Shaping a nanobody against a Bragavirus protein

The target is a phage ABA sandwich domain-containing protein from Bragavirus, or possibly one domain of it. The site centers on two strands and their adjoining loops.

Target sequence: MISAESVFELNKKVAKKLGLDVVCFRHNFEIRERGSWTIFNPCFNVSQAWDIMYKHNISINFEEGISPAAFKNLKHTAHNVFTFDLEASHENALIAAMLVFVGE

Starting nanobody: QVQLVESGGGLVQAGGSLRLSCAASGFTDSILYTAWYRQAPGKEREWVAAIDSASGSTRYADSVKGRFTISRDNAKNTVYLQMNSLKPEDTAVYYCNVKVEIRPGEAEEYWGQGTQVTVSA

Predicted starting complex, target first:
């Protein structure tokens, strides 16, 4: 289950790890970079999530019948052998990616 | 604590103008944004305009762009909403709202009591 509060807390951790100077509005679960009119929400904003994933080498795997999984530093090491530093799964692929990014 | 005093509402004919004021007092150095919202009878409260306290940058709802102007007088700690070319659809209670940084990186909002604007056809 995805709650607005849990998304807010995850986005807050993402902002902290990025070193962003943010202001958090708990009454409506919004985060903004100081002086910005744009809501910071990589869990649901594809453009923001893409930038984080690309910069931090995060992959998403989509397979029929299972929840999306995200992997940090996915590498081929041999035929049908993959390694990665971190993995998370979630119904929402961007949430999976952000969980991997924060390392929790 | 921040206290908000709204003024400037009233009755005006369509095509007319009004200027709303929101005077803030208390710990005004912590105000990040000041905004105007409005609520017509039977409708949800809707955002109208906002101003960033530090930069003076402004934003407007599409329904009021080109007709309404938000501005700030730092010396008086007062934010204004100049409403021109008023329409009956602008009839509502107008609320001042401030976003205040209560701890580093944490903000909350405060509301004024509202001021009635009535635009007659």
């Amino acid at each position: 289950m995805i709650s607005a509060e849990s998304v807010f807390e995850l986005n807050k951790k993402v902002a902290k790890k990025l070193g962003l100077d943010v202001v958090c509005f708990r009454h409506n679960f919004e985060i903004r970079e100081r002086g910005s009119w744009t809501i910071f929400n990589p869990c649901f904003n594809v453009s923001q999530a893409w930038d984080i994933m690309y910069k931090h080498n995060i992959s998403i795997n989509f397979e029929e019948g299972i929840s999306p999984a995200a992997f940090k530093n996915l590498k081929h090491t041999a035929h049908n052998v993959f390694t990665f530093d971190l993995e998370a799964s979630h119904e929402n692929a961007l949430i999976a990616a952000m969980l991997v990014f924060v390392g929790e | 604590q921040v206290q908000l005093v709204e003024s400037g509402g009233g009755l005006v004919q369509a095509g007319g103008s009004l200027r709303l004021s929101c005077a803030a007092s208390g710990f005004t150095d912590s105000i990040l944004y000041t905004a105007w919202y409005r609520q017509a009878p039977g409708k949800e409260r809707e955002w109208v305009a906002a101003i960033d306290s530090a930069s003076g940058s402004t934003r407007y709802a599409d329904s009021v762009k080109g007709r309404f102007t938000i501005s700030r007088d730092n010396a008086k700690n007062t934010v204004y909403l100049q409403m021109n070319s008023l329409k009956p659809e602008d009839t509502a209670v107008y609320y001042c709202n401030v976003k205040v940084e209560i701890r580093p990186g944490e903000a909350e909002e405060y509301w004024g009591q509202g001021t009635q604007v009535t635009v007659s056809a």

Residues are numbered sequentially along each chain, not by an antibody scheme. Every structure and outcome here is computed, and nothing was measured.

At the start, the binder's CDR1 rests on the target's Val23, Phe25 and Trp37, and CDR2 gathers around that same tryptophan. CDR3 pairs with the backbone of target Cys24 and reaches Phe25, His27 and Arg34. All mutations are in the binder, and each variant is built on and compared with the best design so far, the incumbent.

What do Ile51Phe and Glu101Gln do together? The variant comes out far behind in the prediction, with no reliable pose. Ile51 only grazes target Trp37, but Glu101 forms a salt bridge with target Arg34 that neutral glutamine cannot reproduce. Either mutation could be responsible.

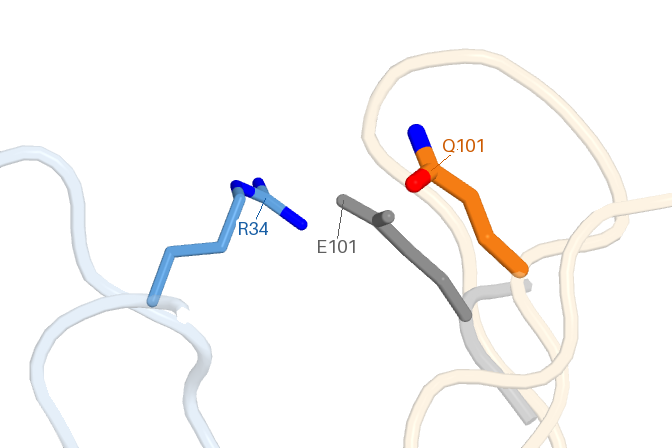
Glu101Gln by target Arg34, overlaid on the earlier pose, with the old side chain gray, the new one orange and target residues blue. Here and below, any dashes link polar atoms that lie close in one sampled model; some don't hold up in repeat predictions, and the text doesn't count them.

How about Arg59Ala with Glu109Leu? This is a much poorer predicted binder, and its placement is uncertain. Alanine lacks the reach that lets Arg59 lie against target Trp37, and leucine cannot make Glu109's hydrogen bond to target His27.

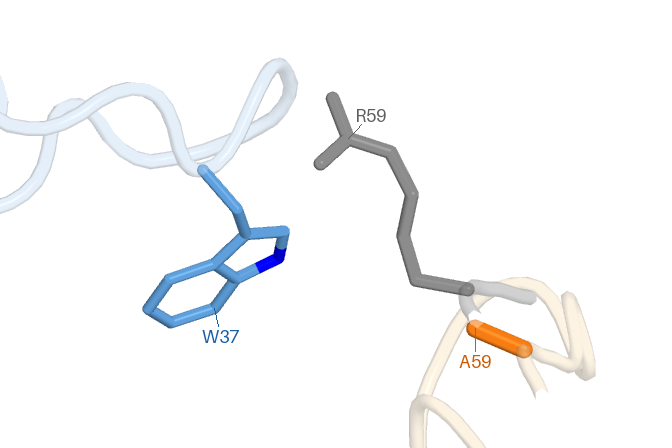
Arg59Ala beside target Trp37.

What happens with Thr58Ile and Gly105Arg? The prediction puts the pair far behind, without a dependable complex. Thr58 hardly meets the target, whereas Gly105 hydrogen-bonds to target Cys24, backbone to backbone. A side chain may disturb that pairing, though the two effects cannot be separated here.

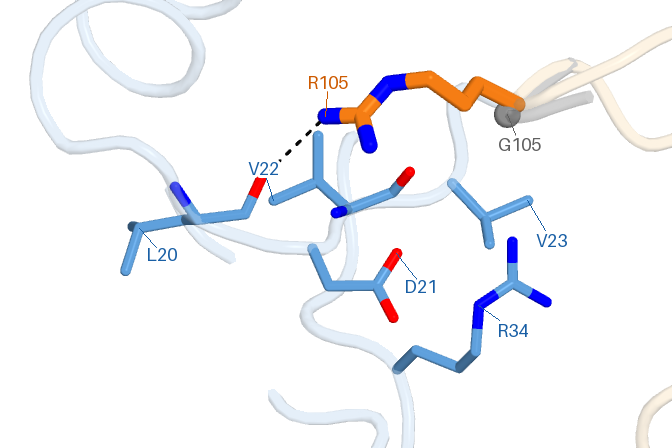
Gly105Arg with target Leu20, Asp21, Val22, Val23 and Arg34.

How do Arg59Asp and Lys99Glu fare? They come out ahead in the prediction, giving a new incumbent. Position 59 gives up Trp37 and has no consistent target contact. Glu99 lies against target Phe25 and His27, as the lysine did, and adds a hydrogen bond to His27. Two positive charges also turn negative, which may suit this arginine-bearing site.

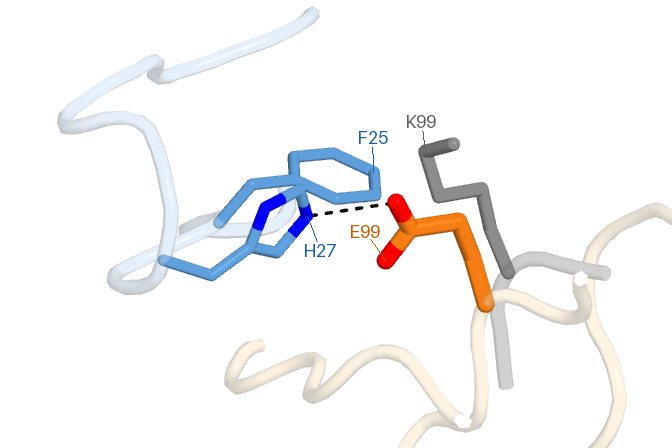
Lys99Glu beside target Phe25 and His27.

What comes of Tyr33Asn with Ala107Ile? The variant falls far behind in the prediction and finds no convincing pose. Both original residues touch target Phe25, and Ala107 also pairs with the Cys24 backbone. Losing an aromatic ring could hurt, as could forcing a branched side chain into that pairing.

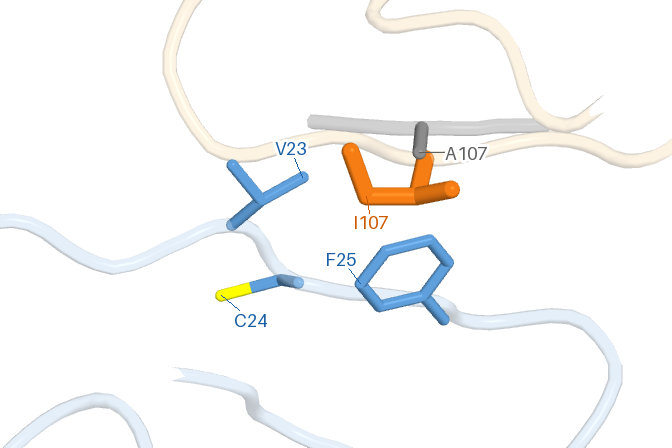
Ala107Ile overlaid on the earlier pose, with target Val23, Cys24 and Phe25.

What does Glu101Trp do alone? It makes a far poorer predicted binder, with no trustworthy placement. A bulky, neutral ring replaces the salt bridge partner of target Arg34. Charge probably matters here, which would also fit the earlier glutamine variant.

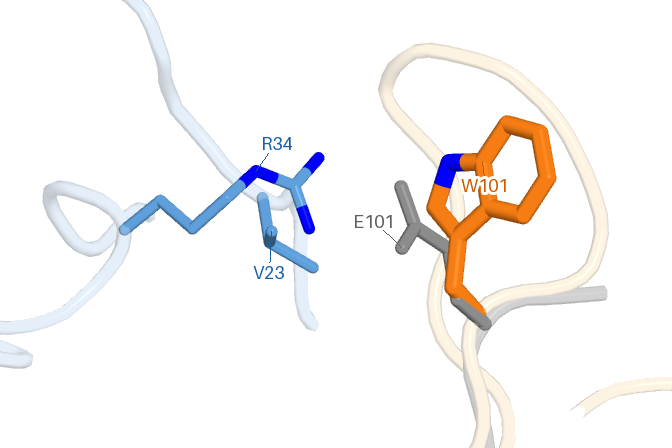
Glu101Trp overlaid on the earlier pose, with target Val23 and Arg34.

And Gly105Glu by itself? It lands far behind in the prediction, its pose unresolved. Glutamate has the backbone groups to bond with target Cys24, so the likely trouble is crowding, or a loop shape that only glycine adopts easily.

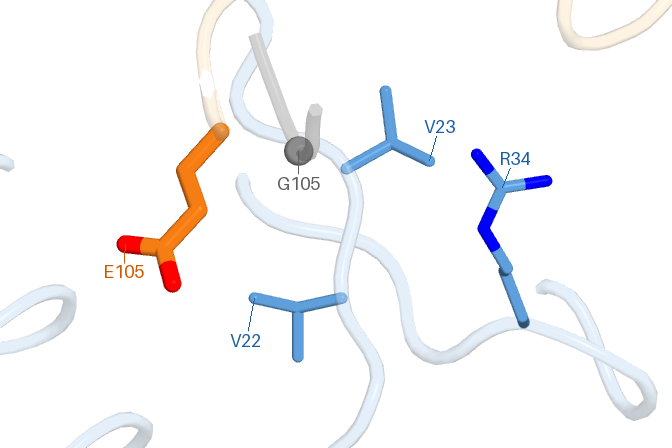
Gly105Glu near target Val22, Val23 and Arg34.

What if Glu101Gln is paired with Glu109Lys? The result is a much poorer predicted binder that cannot be placed reliably. The acid facing target Arg34 is gone, and the one bonded to target His27 becomes positive. Both changes plausibly work against this basic surface.

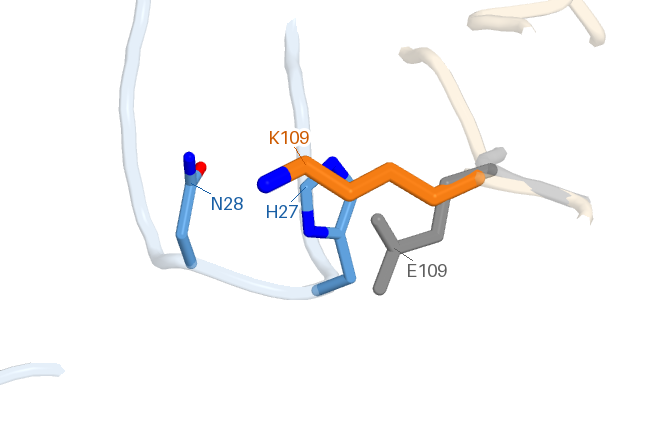
Glu109Lys overlaid on the earlier pose, with target His27 and Asn28.

What does Asp52Asn change? It comes out ahead in the prediction and becomes the incumbent. Asp52's hydrogen bond to target Trp37 gives way to packing against it, and binder Tyr33 gains contact with target Arg32. A neutral amide of similar size may sit more comfortably beside the ring.

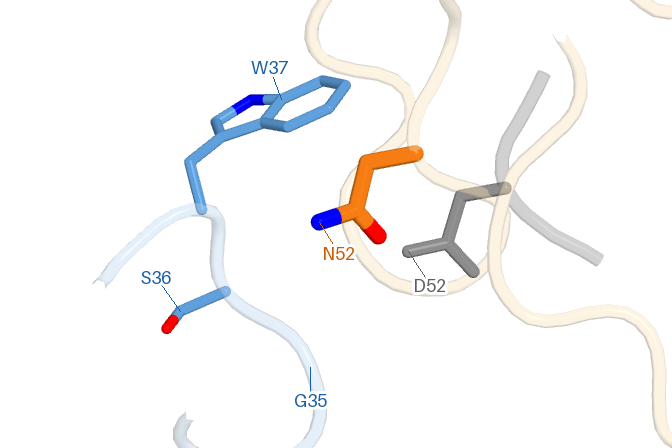
Asp52Asn with target Gly35, Ser36 and Trp37.

How does Leu32His fare? Predicted binding is far poorer, and no clear pose emerges. Leu32 nestles against target Val23 and Phe25, a greasy patch that probably suits a flat, polar histidine less well.

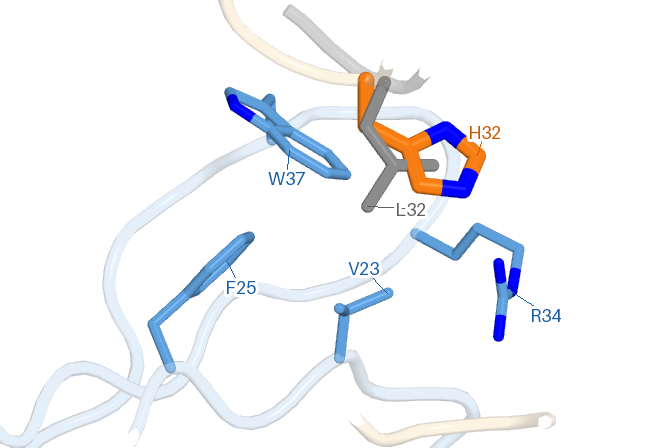
Leu32His with target Val23, Phe25, Arg34 and Trp37.

What about Asn52Leu with Ser57Pro? Together they finish far behind in the prediction, with the complex in doubt. Asn52 leans on target Trp37, and Ser57 hydrogen-bonds to it. Neither replacement has a polar side chain, and proline may also bend CDR2.

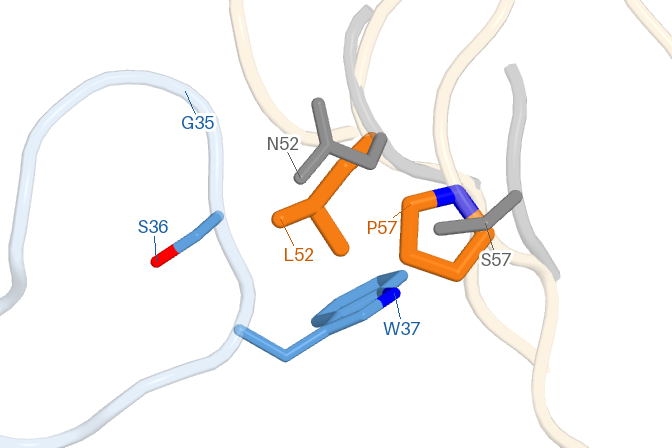
Asn52Leu and Ser57Pro overlaid on the earlier pose, with target Gly35, Ser36 and Trp37.

What does the reversal Glu99Lys do? It yields a far poorer predicted binder. Lysine touches target Phe25 and Trp37 but loses His27, hydrogen bond included. Binder Leu32 shifts from Phe25 to Trp37, and Tyr33 leaves Phe25 and Arg32. This suggests that Glu99 contributed to the earlier paired gain.

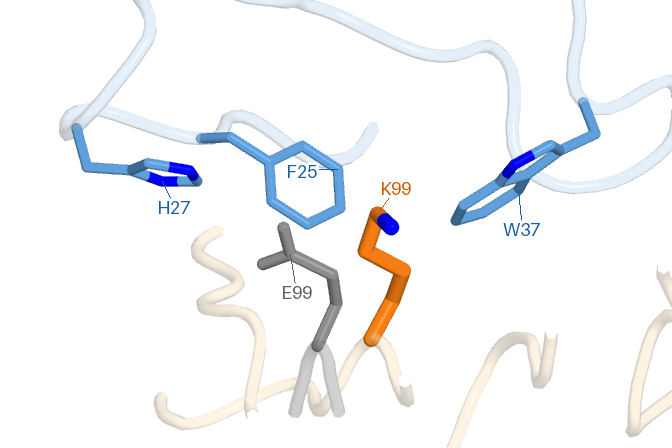
Glu99Lys with target Phe25, His27 and Trp37.

What is the effect of Leu32Val? The variant trails far behind in the prediction. Valine keeps target Phe25 but trades Val23 for Trp37, while binder Tyr33 loses Phe25, Arg32 and its hydrogen bond to the Ser36 backbone. Leucine's length and shape seem to matter along with its hydrophobicity.

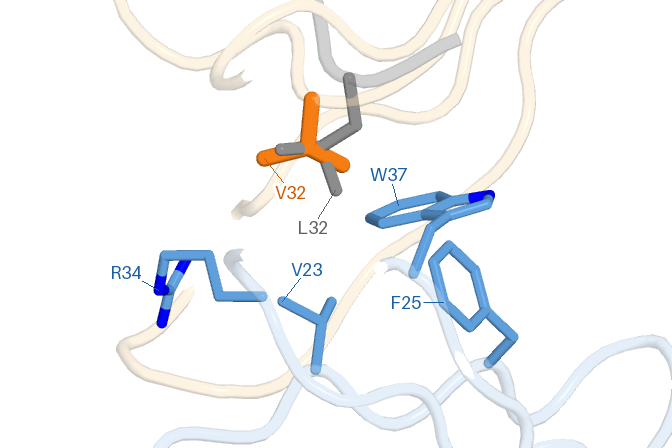
Leu32Val with target Val23, Phe25, Arg34 and Trp37.

How do Ser55Met and Glu109Gln compare? They make a better predicted binder, and both are carried forward. Position 55 still only brushes target Gly35, and position 109 rests on target His27 before and after. Elsewhere, binder Glu99 gains a salt bridge with target Arg32. That may explain the gain, but neither mutation can be credited alone.

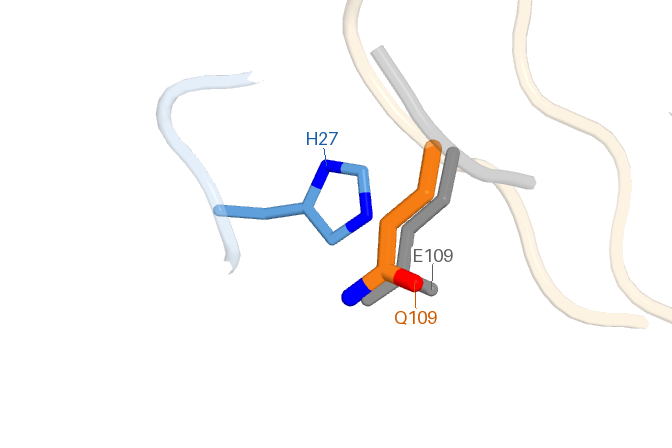
Glu109Gln beside target His27.

What happens with Glu99Asn? It drops far behind the incumbent in the prediction. The shorter, neutral side chain retains target Phe25 but loses His27 and the Arg32 salt bridge. Binder Leu32 and Tyr33 also slip off Phe25, and Tyr33 loses its bond to target Ser36, so Glu99 appears to steady the wider interface.

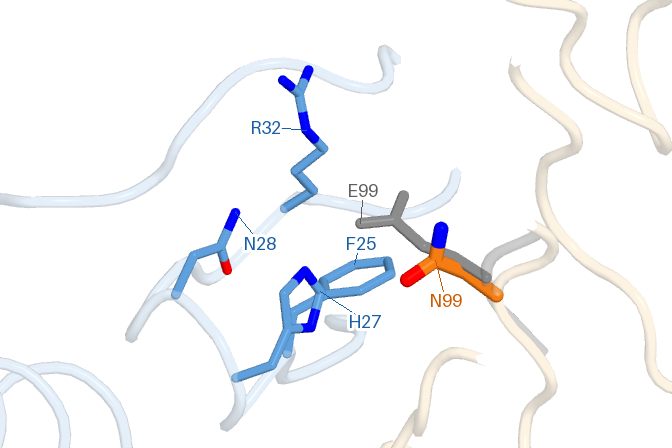
Glu99Asn with target Phe25, His27, Asn28 and Arg32.

And Asn52Asp combined with Glu99His? This is a far poorer predicted binder, lacking a credible pose. In the incumbent, Asn52 packs on target Trp37 and hydrogen-bonds to the Gly35 backbone, where aspartate has no side-chain donor to offer. Histidine, meanwhile, cannot replace Glu99's salt bridge with target Arg32.

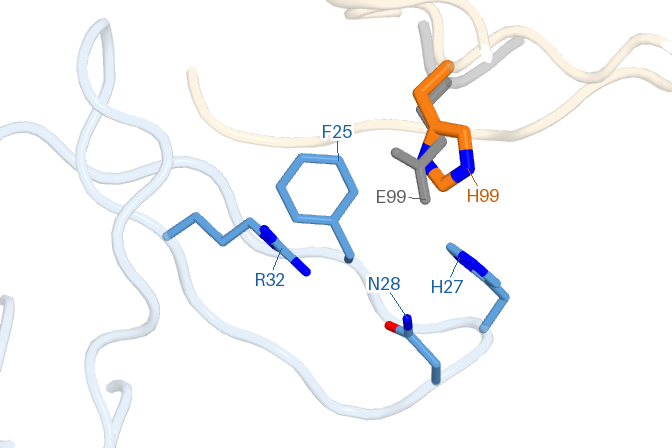
Glu99His with target Phe25, His27, Asn28 and Arg32.

What do Glu99Ser and Gly105Tyr bring? The prediction leaves them far behind, with no settled placement. Serine lacks the reach and charge that link Glu99 to target His27 and Arg32, and tyrosine adds a large ring where glycine pairs with target Cys24. Either could be enough.

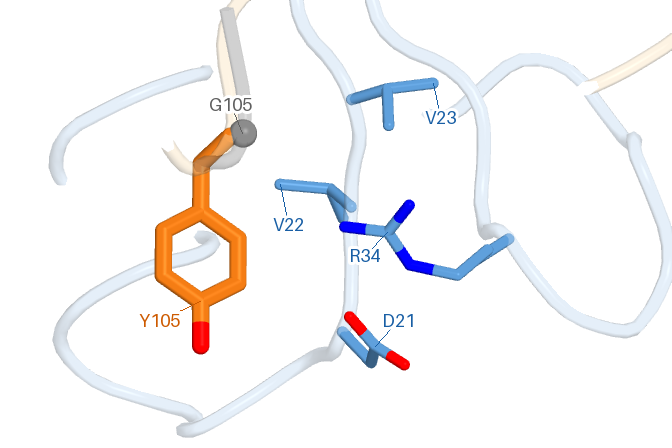
Gly105Tyr with target Asp21, Val22, Val23 and Arg34.

How does Thr58Trp with Ala107Arg turn out? Predicted binding is much poorer, and the pose is unreliable. Thr58 merely skims target Trp37, so its contacts explain little. Ala107 fits against target Phe25 while bonding to the Cys24 backbone, and a long, positive side chain may be hard to accommodate there.

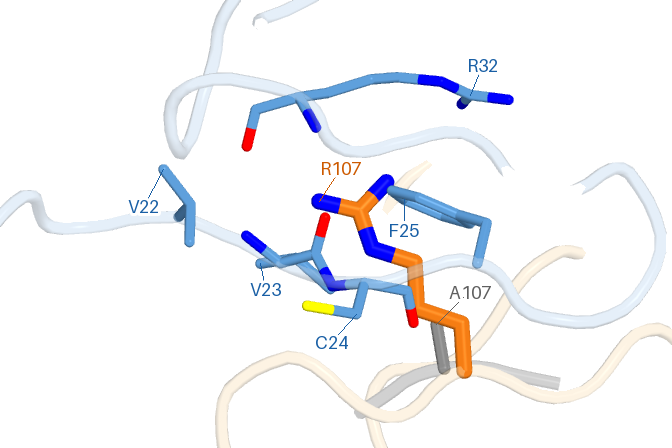
Ala107Arg overlaid on the earlier pose, with target Val22, Val23, Cys24, Phe25 and Arg32.

The best design overall carries Asp52Asn, Ser55Met, Arg59Asp, Lys99Glu and Glu109Gln. It is a far better predicted binder than the start, with a confidently modelled interface.

Final nanobody: QVQLVESGGGLVQAGGSLRLSCAASGFTDSILYTAWYRQAPGKEREWVAAINSAMGSTDYADSVKGRFTISRDNAKNTVYLQMNSLKPEDTAVYYCNVEVEIRPGEAEQYWGQGTQVTVSA

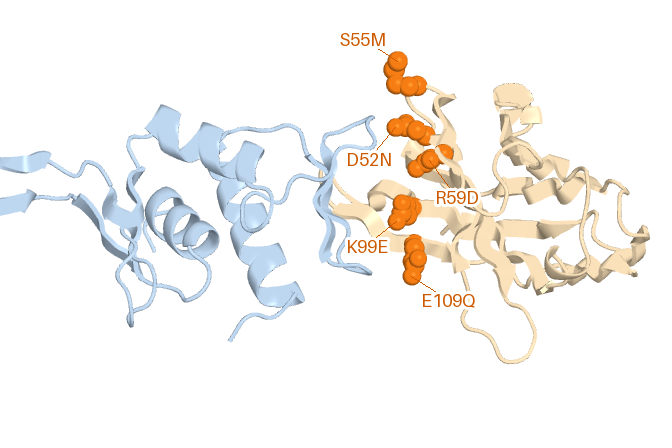
The final complex, target pale blue and binder pale orange, with side chains that differ from the start as orange spheres.

So what does this target want? The predictions favor acids facing its basic residues: binder Glu99 against target His27 and Arg32, and Glu101 against Arg34. Binder Glu106 also bridges to target Lys12, though it was never varied. Along the target's Cys24 backbone, they favor a small, close-fitting CDR3, with Gly105 and, less certainly, Ala107, which was only changed in pairs.

On the hydrophobic surface, the predictions prefer binder Leu32 against target Val23 and Phe25, with Tyr33 spanning Phe25, Arg32 and Trp37. Around target Gly35 and Trp37, the favored design uses compact, uncharged binder residues: Ala50, Asn52, Ala54 and Ser57. Its Gln109 covers target His27, so a charge there seems optional. The changes to avoid, by these predictions, are removing the acid at binder position 99 or 101, adding bulk at 105, and making 32 shorter or polar.